A binder for this site has to fit against a mostly helical surface where greasy side chains lie among lysines, arginines and carboxylates. It must cover nonpolar carbon without stranding a charge away from water. The target is an iron-dependent repressor DNA-binding domain protein from Lactobacillales, and the binder is a nanobody, numbered sequentially along its chain. All structures and effects on binding described here come from computational prediction, not from experiment.

Target sequence: MKGGPTLTPTQEKYLLAIDKLSEDKHLVKNRQIADFLEVKPSSVTEIMDRLVNQNIVQRISYQGVFLTSSGKKQVALLKERRRILSTFLTSYLDISKTKSPEIIDELLQVQSPLFFEKLDCYTAQETIESHIQYGS

Starting nanobody: QVQLVESGGGLVQPGGSLRLSCAASRSLSIFEEMGWYRQAPGKERESVASHSSSGRTNYADSVKGRFTISRDNAKNTVYLQMNSLKPEDTAVYYCTTEAYGGAFQSWGQGTQVTVSS

Predicted structure:
Amino acid sequence: MKGGPTLTPTQEKYLLAIDKLSEDKHLVKNRQIADFLEVKPSSVTEIMDRLVNQNIVQRISYQGVFLTSSGKKQVALLKERRRILSTFLTSYLDISKTKSPEIIDELLQVQSPLFFEKLDCYTAQETIESHIQYGS
Amino acid sequence: QVQLVESGGGLVQPGGSLRLSCAASRSLSIFEEMGWYRQAPGKERESVASHSSSGRTNYADSVKGRFTISRDNAKNTVYLQMNSLKPEDTAVYYCTTEAYGGAFQSWGQGTQVTVSS
Repeated sequence: MKGGPTLTPTQEKYLLAIDKLSEDKHLVKNRQIADFLEVKPSSVTEIMDRLVNQNIVQRISYQGVFLTSSGKKQVALLKERRRILSTFLTSYLDISKTKSPEIIDELLQVQSPLFFEKLDCYTAQETIESHIQYGS
Repeated sequence: QVQLVESGGGLVQPGGSLRLSCAASRSLSIFEEMGWYRQAPGKERESVASHSSSGRTNYADSVKGRFTISRDNAKNTVYLQMNSLKPEDTAVYYCTTEAYGGAFQSWGQGTQVTVSS
């Protein structure tokens, strides 16, 4: 699967924040994003401008922002890849959840979809075998 | 993000019980995993128990059968019932939340549990 536009780790966190804040409503205000991420409103404006230019986010003046179809696909991809990486790092490499998020952020910059596809298969196969072995 | 406040720690004799509580400052999403970690002096912080909003739980081998994690989404609270406590359970216990593979992660200040005669 093609990974779409390359996003910085900061941009990725902003997309995930919009996704999480959208659980209750479609539009998200910049203040909500700033409060959630504990950043300055000017930083949110800067990042939103870039994401609008990339067609990842759309702005409705005086009402807020929402994820475009492209943005929703990017969020879905990010959530899936973070799940795969979290499983691998914590369950297979025994890396603590206090340290793994930073490593996940770095590994998300890998551009090849093949890496994530193979890792997903690897971790899913091991999980199935472990459950069968324990028989519960 | 979210502020987490642990309570319920204290001094207890071996074989005793304690119930830890962790109150979140906001509603917990159905997508957030809650958990408990502990850190004994001179050791690294280790996972004790975790609970997803869907009901999936996981426990460290050293506490299985003795500790029970539970979650009350209406109260934005996660609990750790600790039974049959042993001196090796002595540690600072931390509540944590995470979402999206740790992209958003919060930790409490910790509560001391001491198991001593």

In the starting model, the nanobody's CDR3 lies across the target's helices, with Tyr100 and Phe104 against nonpolar surface. CDR1 approaches the target's Lys20, and the binder's Glu33 and Glu98 form salt bridges with the target's Lys97. Each variant is built on, and compared with, the best design so far, called the template.

With Y100N/A103D, predicted affinity is much lower. In the template, the CDR3 residue Tyr100 lies against the target's Leu16, Lys20 and Lys79 and hydrogen bonds to Asp19, while the binder's Ala103 rests on the target's Arg82. The variant cannot be placed reliably, so its contacts are unknown. Asparagine probably covers too little of the ring's surface, and aspartate may be costly to bury even beside an arginine.

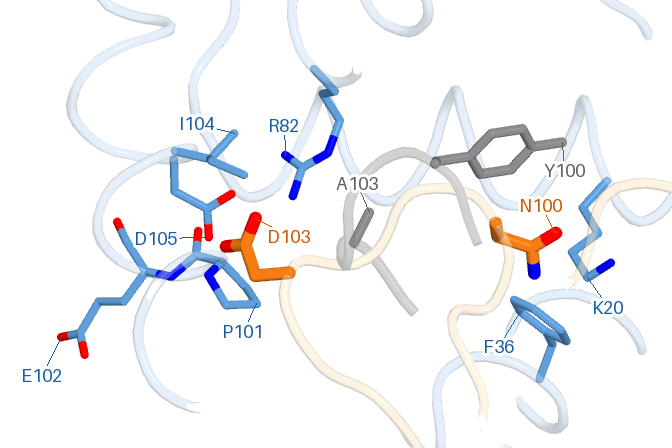
Y100N/A103D laid onto the template's pose near target Lys20, Phe36 and Arg82, with old side chains gray, new ones orange and target residues blue. These views use one predicted model apiece and draw its polar contacts as dashes; some don't hold up in repeat predictions, and the text doesn't count them.

S54Y/Q105E reduces predicted binding. Ser54, in CDR2, has no lasting contact with the target, whereas Gln105, in CDR3, hydrogen bonds to the backbone of the target's Lys97. Glutamate lacks glutamine's side-chain donor, which could matter here. However, the model finds no dependable pose, and the bulky new tyrosine could also be responsible.

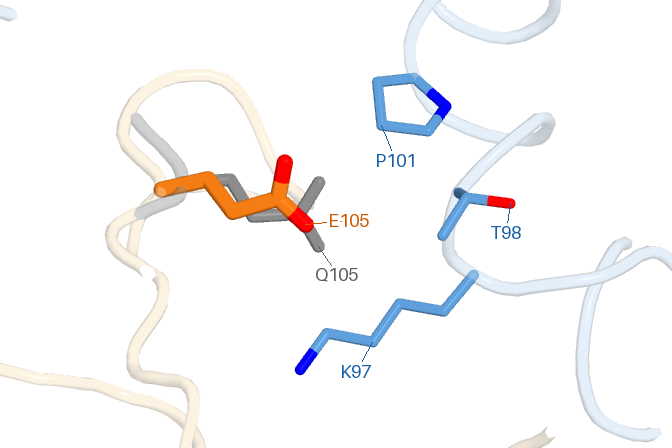
Q105E beside target Lys97, Thr98 and Pro101.

For I30L/G101E, predicted affinity is much higher. In CDR1, Ile30 has no stable contact, but Leu30 leans on the target's Lys20 and hydrogen bonds to it through the main chain. In CDR3, Gly101 offers only a backbone hydrogen bond to the target's Arg82. Glu101 keeps that bond, lies along Arg82 and Arg83, and hydrogen bonds to Ser86. Glutamate seems well suited to this spot, with methylenes to meet the arginine stems and an acidic tip for polar, positive surroundings. Both replacements add contacts, so the credit cannot be divided. This variant becomes the template.

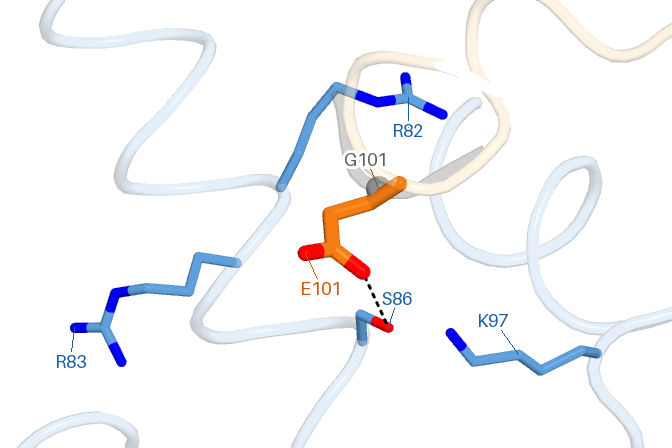
G101E with target Arg82, Arg83, Ser86 and Lys97.

Predicted binding is reduced by R26Y/Y100F. Arg26, in CDR1, only grazes the target's Asp35 and Phe36, while Tyr26 rests against Asp35 and hydrogen bonds to its backbone. Phe100 preserves the ring's contacts with the target's Leu16, Lys20 and Lys79, but loses the hydrogen bonds to Asp19 and the Lys20 backbone. The missing hydroxyl is the likelier cause, suggesting that this site wants a polar anchor as well as a ring.

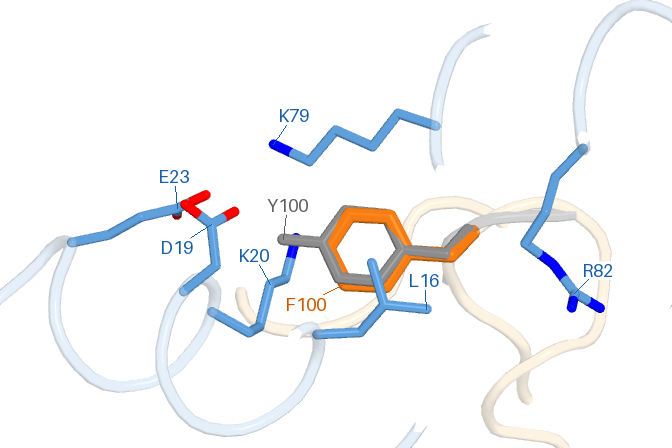
Y100F among target Leu16, Asp19, Lys20, Lys79 and Arg82.

R26Y/E101P also gives lower predicted affinity. Here Tyr26 merely brushes the target's Phe36. Pro101 still meets the target's Arg82 and Arg83 and keeps the backbone bond to Arg82, but no longer reaches Ser86. Next door, the binder's Tyr100 loses its bonds to Arg82 and the Lys20 backbone, while Gly102 picks up one to Arg82. Proline's rigid ring may rearrange the loop as well as removing a polar tip.

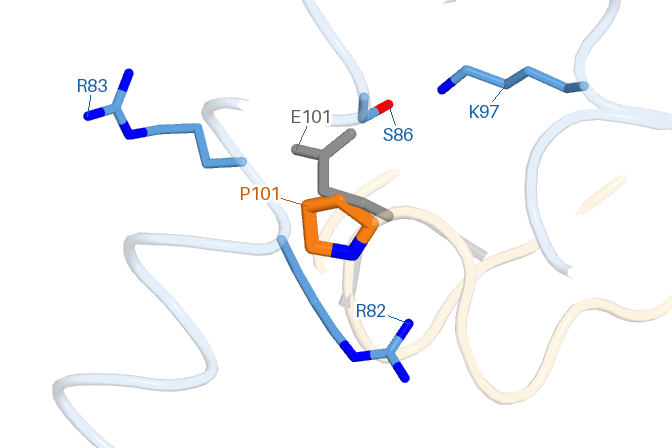
E101P beside target Arg82, Arg83 and Ser86.

A99V/E101P leaves predicted binding about unchanged. Pro101 again gives up the target's Ser86, and the binder's Tyr100 loses the same hydrogen bonds. Meanwhile Val99, in CDR3, presses against the target's Lys20 and Phe36, where alanine only skims Lys20. The pose shifts, bringing the binder's Tyr37 and Glu98 against the target's Lys97. Valine's extra carbon may offset a cost from proline, though the movement makes that uncertain. The template is retained.

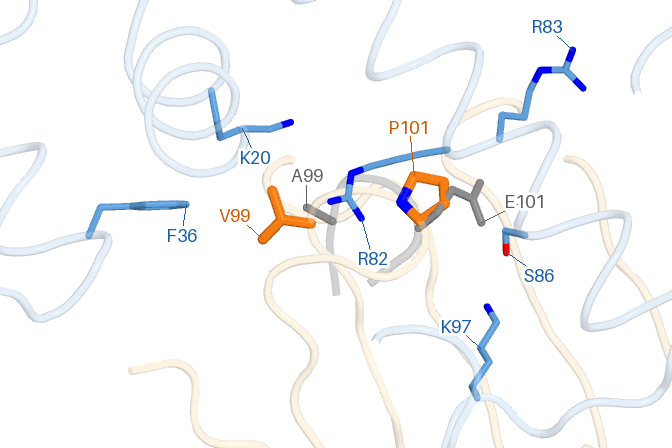
A99V/E101P with target Lys20, Phe36, Arg82, Arg83 and Ser86.

Under G102I/F104R, predicted affinity is far lower, and no credible pose emerges. The template's Phe104, in CDR3, sits in a mostly nonpolar pocket formed by the target's Lys13, Leu16, Ala17, Phe36 and Leu37. Arginine would put a positive charge there, next to a lysine. Gly102 has only slight contact with the target's Arg82 and Pro101, but a branched isoleucine could crowd that space or restrict the loop.

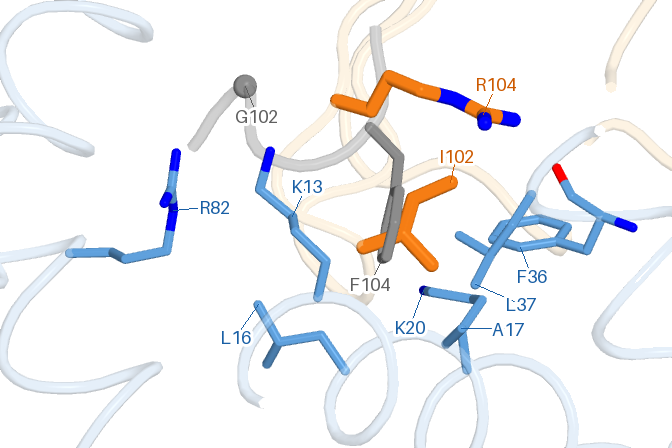
G102I/F104R laid onto the template's pose, with target Lys13, Leu16, Ala17, Phe36, Leu37 and Arg82.

L30R/E98T lowers predicted affinity. Arg30 gives up leucine's nonpolar contact and backbone bond with the target's Lys20, and only just reaches Glu23. In CDR3, Glu98 is by now a marginal neighbor of the target's Lys97, and Thr98 has no consistent partner. The binder's Phe31 and Glu32 gain contacts, but its Arg26 ends up close to the like charge of Lys20. A less favorable arrangement of CDR1 around that lysine plausibly explains the loss.

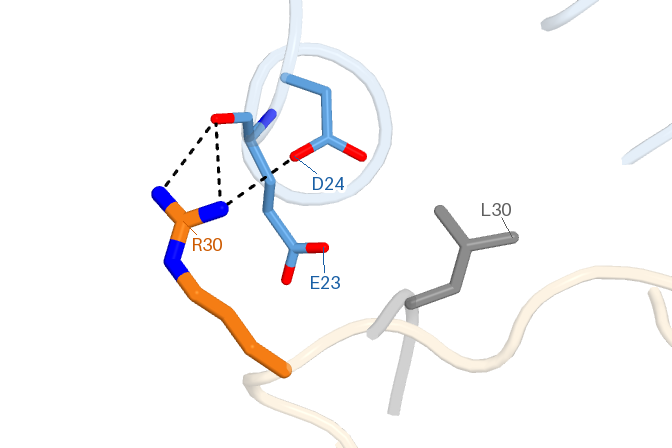
L30R near target Glu23 and Asp24, with the old binder laid onto the new pose.

Predicted binding is essentially unchanged with R26K/S29R. Both positions are in CDR1, at the rim of the interface. Lys26 is as loosely engaged as arginine, glancing off the target's Asp35 and Glu38. Arg29 drops serine's faint contact with the target's Glu23 and finds no substitute. Neither forms a salt bridge despite the acids nearby, and the template stays.

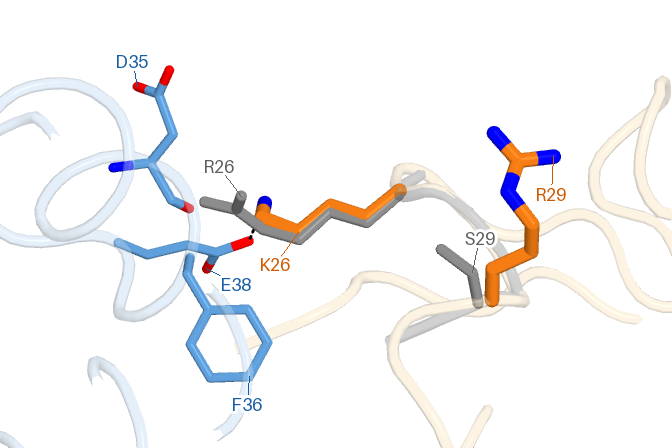
R26K/S29R near target Asp35, Phe36 and Glu38, with the old binder laid onto the new pose.

E101L/A103I sharply reduces predicted binding. Leucine cannot reproduce Glu101's hydrogen bond to the target's Ser86 or complement the arginines beside it. The binder's Ala103 lies against the target's Lys13 and Arg82, where isoleucine may not fit. With no trustworthy pose these remain inferences, but losing the Ser86 bond seems insufficient as an explanation, since the proline variants lose it too and fare much less badly.

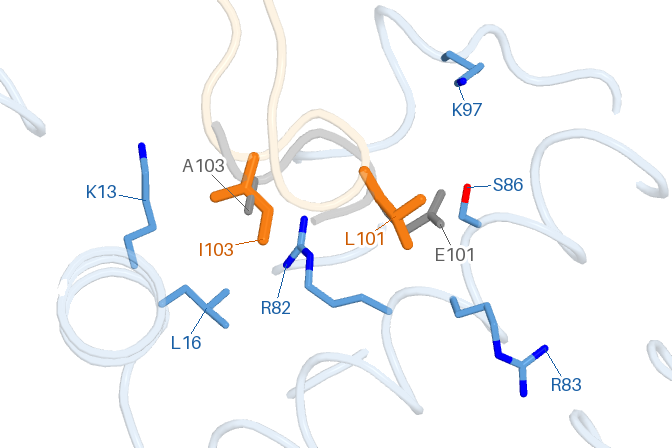
E101L/A103I with target Lys13, Arg82, Arg83 and Ser86.

For Y100P/F104M, predicted affinity is far lower. Both aromatic side chains that CDR3 sets against the target's Leu16 are gone, and the model cannot settle on a placement. Proline offers neither tyrosine's reach nor its hydroxyl for the target's Asp19. Methionine is nonpolar but flexible, and may fill the pocket less well than a flat ring, although this pairing cannot show how it would do alone.

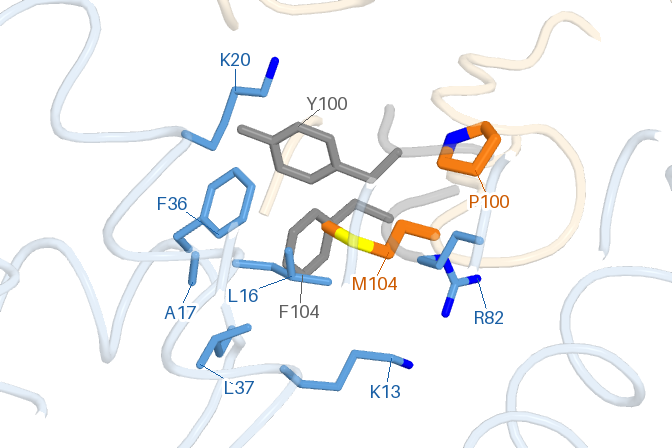
Y100P/F104M laid onto the template's pose, with target Lys13, Leu16, Lys20, Phe36 and Leu37.

With E32D/A99V, predicted binding is improved. The template's Glu32, in CDR1, and Ala99 each make only light contact with the target's Lys20. Now the shorter Asp32 forms a salt bridge with that lysine, and Val99 lies against it. The pair appears to serve both parts of the side chain, its charged tip and its hydrocarbon stem. The binder's Ala103 also gains a backbone hydrogen bond to the target's Lys13, while Tyr100 loses its bond to the Lys20 backbone. Both replacements are carried forward.

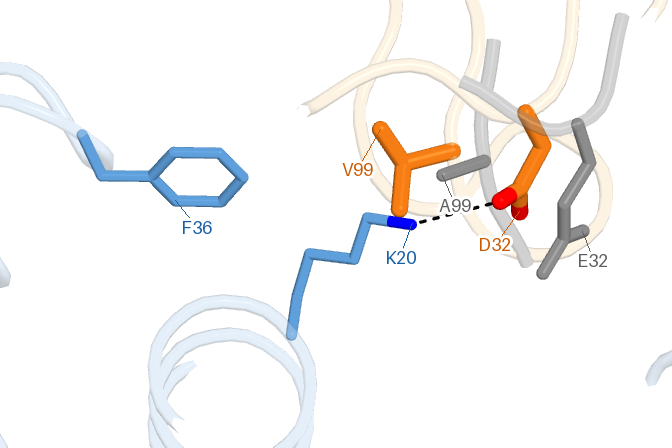
E32D/A99V with target Lys20 and Phe36.

L30S/E101G brings lower predicted affinity. Ser30 makes a backbone hydrogen bond to the target's Lys20, which Leu30 touches only lightly in this template. Gly101 keeps its backbone bond to the target's Arg82 but forfeits the side-chain contacts with Arg82, Arg83 and Ser86. The binder's Asp32 and Val99 also disengage from Lys20. Renewed bonds from its Glu98 and Gln105 to the target's Lys97 apparently do not compensate.

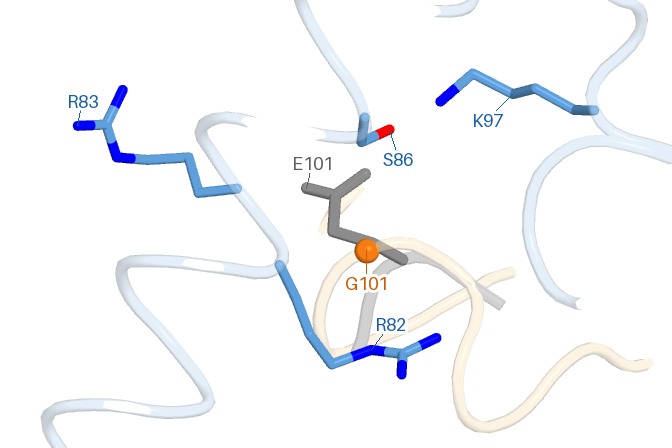
E101G beside target Arg82, Arg83 and Ser86.

Predicted affinity is higher with R26Y/S53K. Arg26 hydrogen bonds to the backbone of the target's Asp35 in this template, and Tyr26 trades that for contact with Phe36, a natural partner for an aromatic ring. In CDR2, Ser53 has no regular contact, while Lys53 comes near the target's Lys20, a like-charge pairing that does not explain a gain. Tyrosine may be the contributor, but it also appears in earlier variants that fare worse, with other partners and another template. This variant becomes the template.

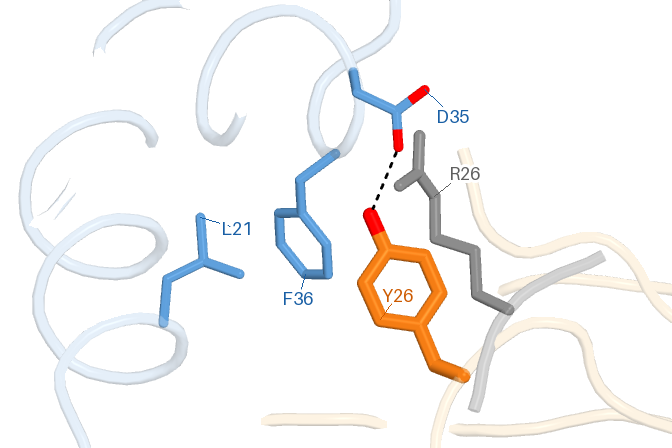
R26Y near target Leu21, Asp35 and Phe36.

L30G/F104S greatly reduces predicted binding and yields no reliable pose. Leu30 now lies against both Lys20 and Phe36 of the target, and glycine removes that side chain altogether. Serine is too small and polar to take over from Phe104 among the target's Leu16, Ala17, Phe36 and Leu37. Together they probably leave much of this nonpolar patch uncovered.

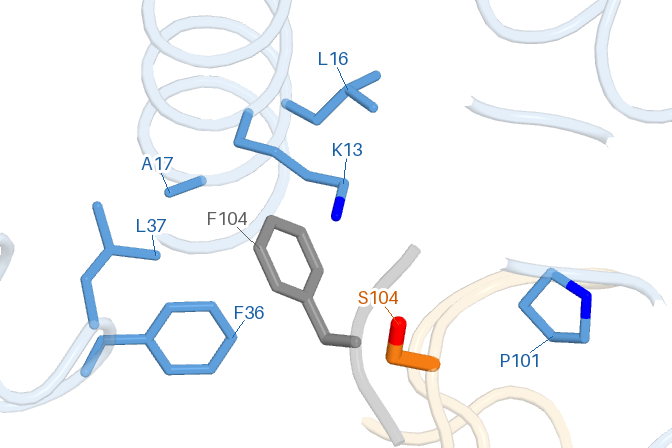
F104S laid onto the template's pose, with target Lys13, Leu16, Ala17, Phe36 and Leu37.

The best design overall carries R26Y/I30L/E32D/S53K/A99V/G101E. Its predicted affinity is much higher than that of the starting nanobody, and its interface is modelled with confidence.

Final nanobody: QVQLVESGGGLVQPGGSLRLSCAASYSLSLFDEMGWYRQAPGKERESVASHSKSGRTNYADSVKGRFTISRDNAKNTVYLQMNSLKPEDTAVYYCTTEVYEGAFQSWGQGTQVTVSS

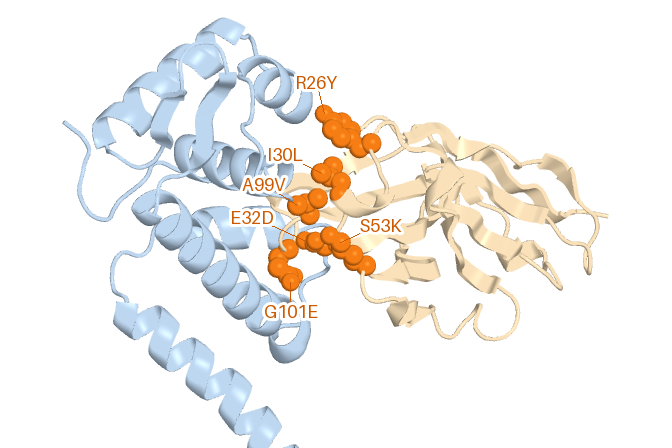
The final complex, with the target pale blue, the binder pale orange and side chains that differ from the start as orange spheres.

The predictions favor an interface carried by CDR3. On the binder, they favor phenylalanine at 104 for the target's nonpolar pocket, tyrosine at 100 to cover Leu16 and reach Asp19, and glutamate at 101 to lie along Arg82 and Arg83 and bond to Ser86. Around the target's Lys20 and Phe36, they favor nonpolar surface from the binder's Leu30, Val99 and possibly Tyr26, with Asp32 pairing the lysine's charge. The binder's Glu33 maintains a salt bridge to the target's Lys97, while the value of Lys53 is unexplained.

The changes to avoid, by the same predictions, are removing either CDR3 aromatic ring, dropping the Tyr100 hydroxyl, putting charge into the Phe104 pocket, and enlarging the binder's Gly102 or Ala103. Because every replacement comes paired with another, these preferences describe combinations more firmly than single residues.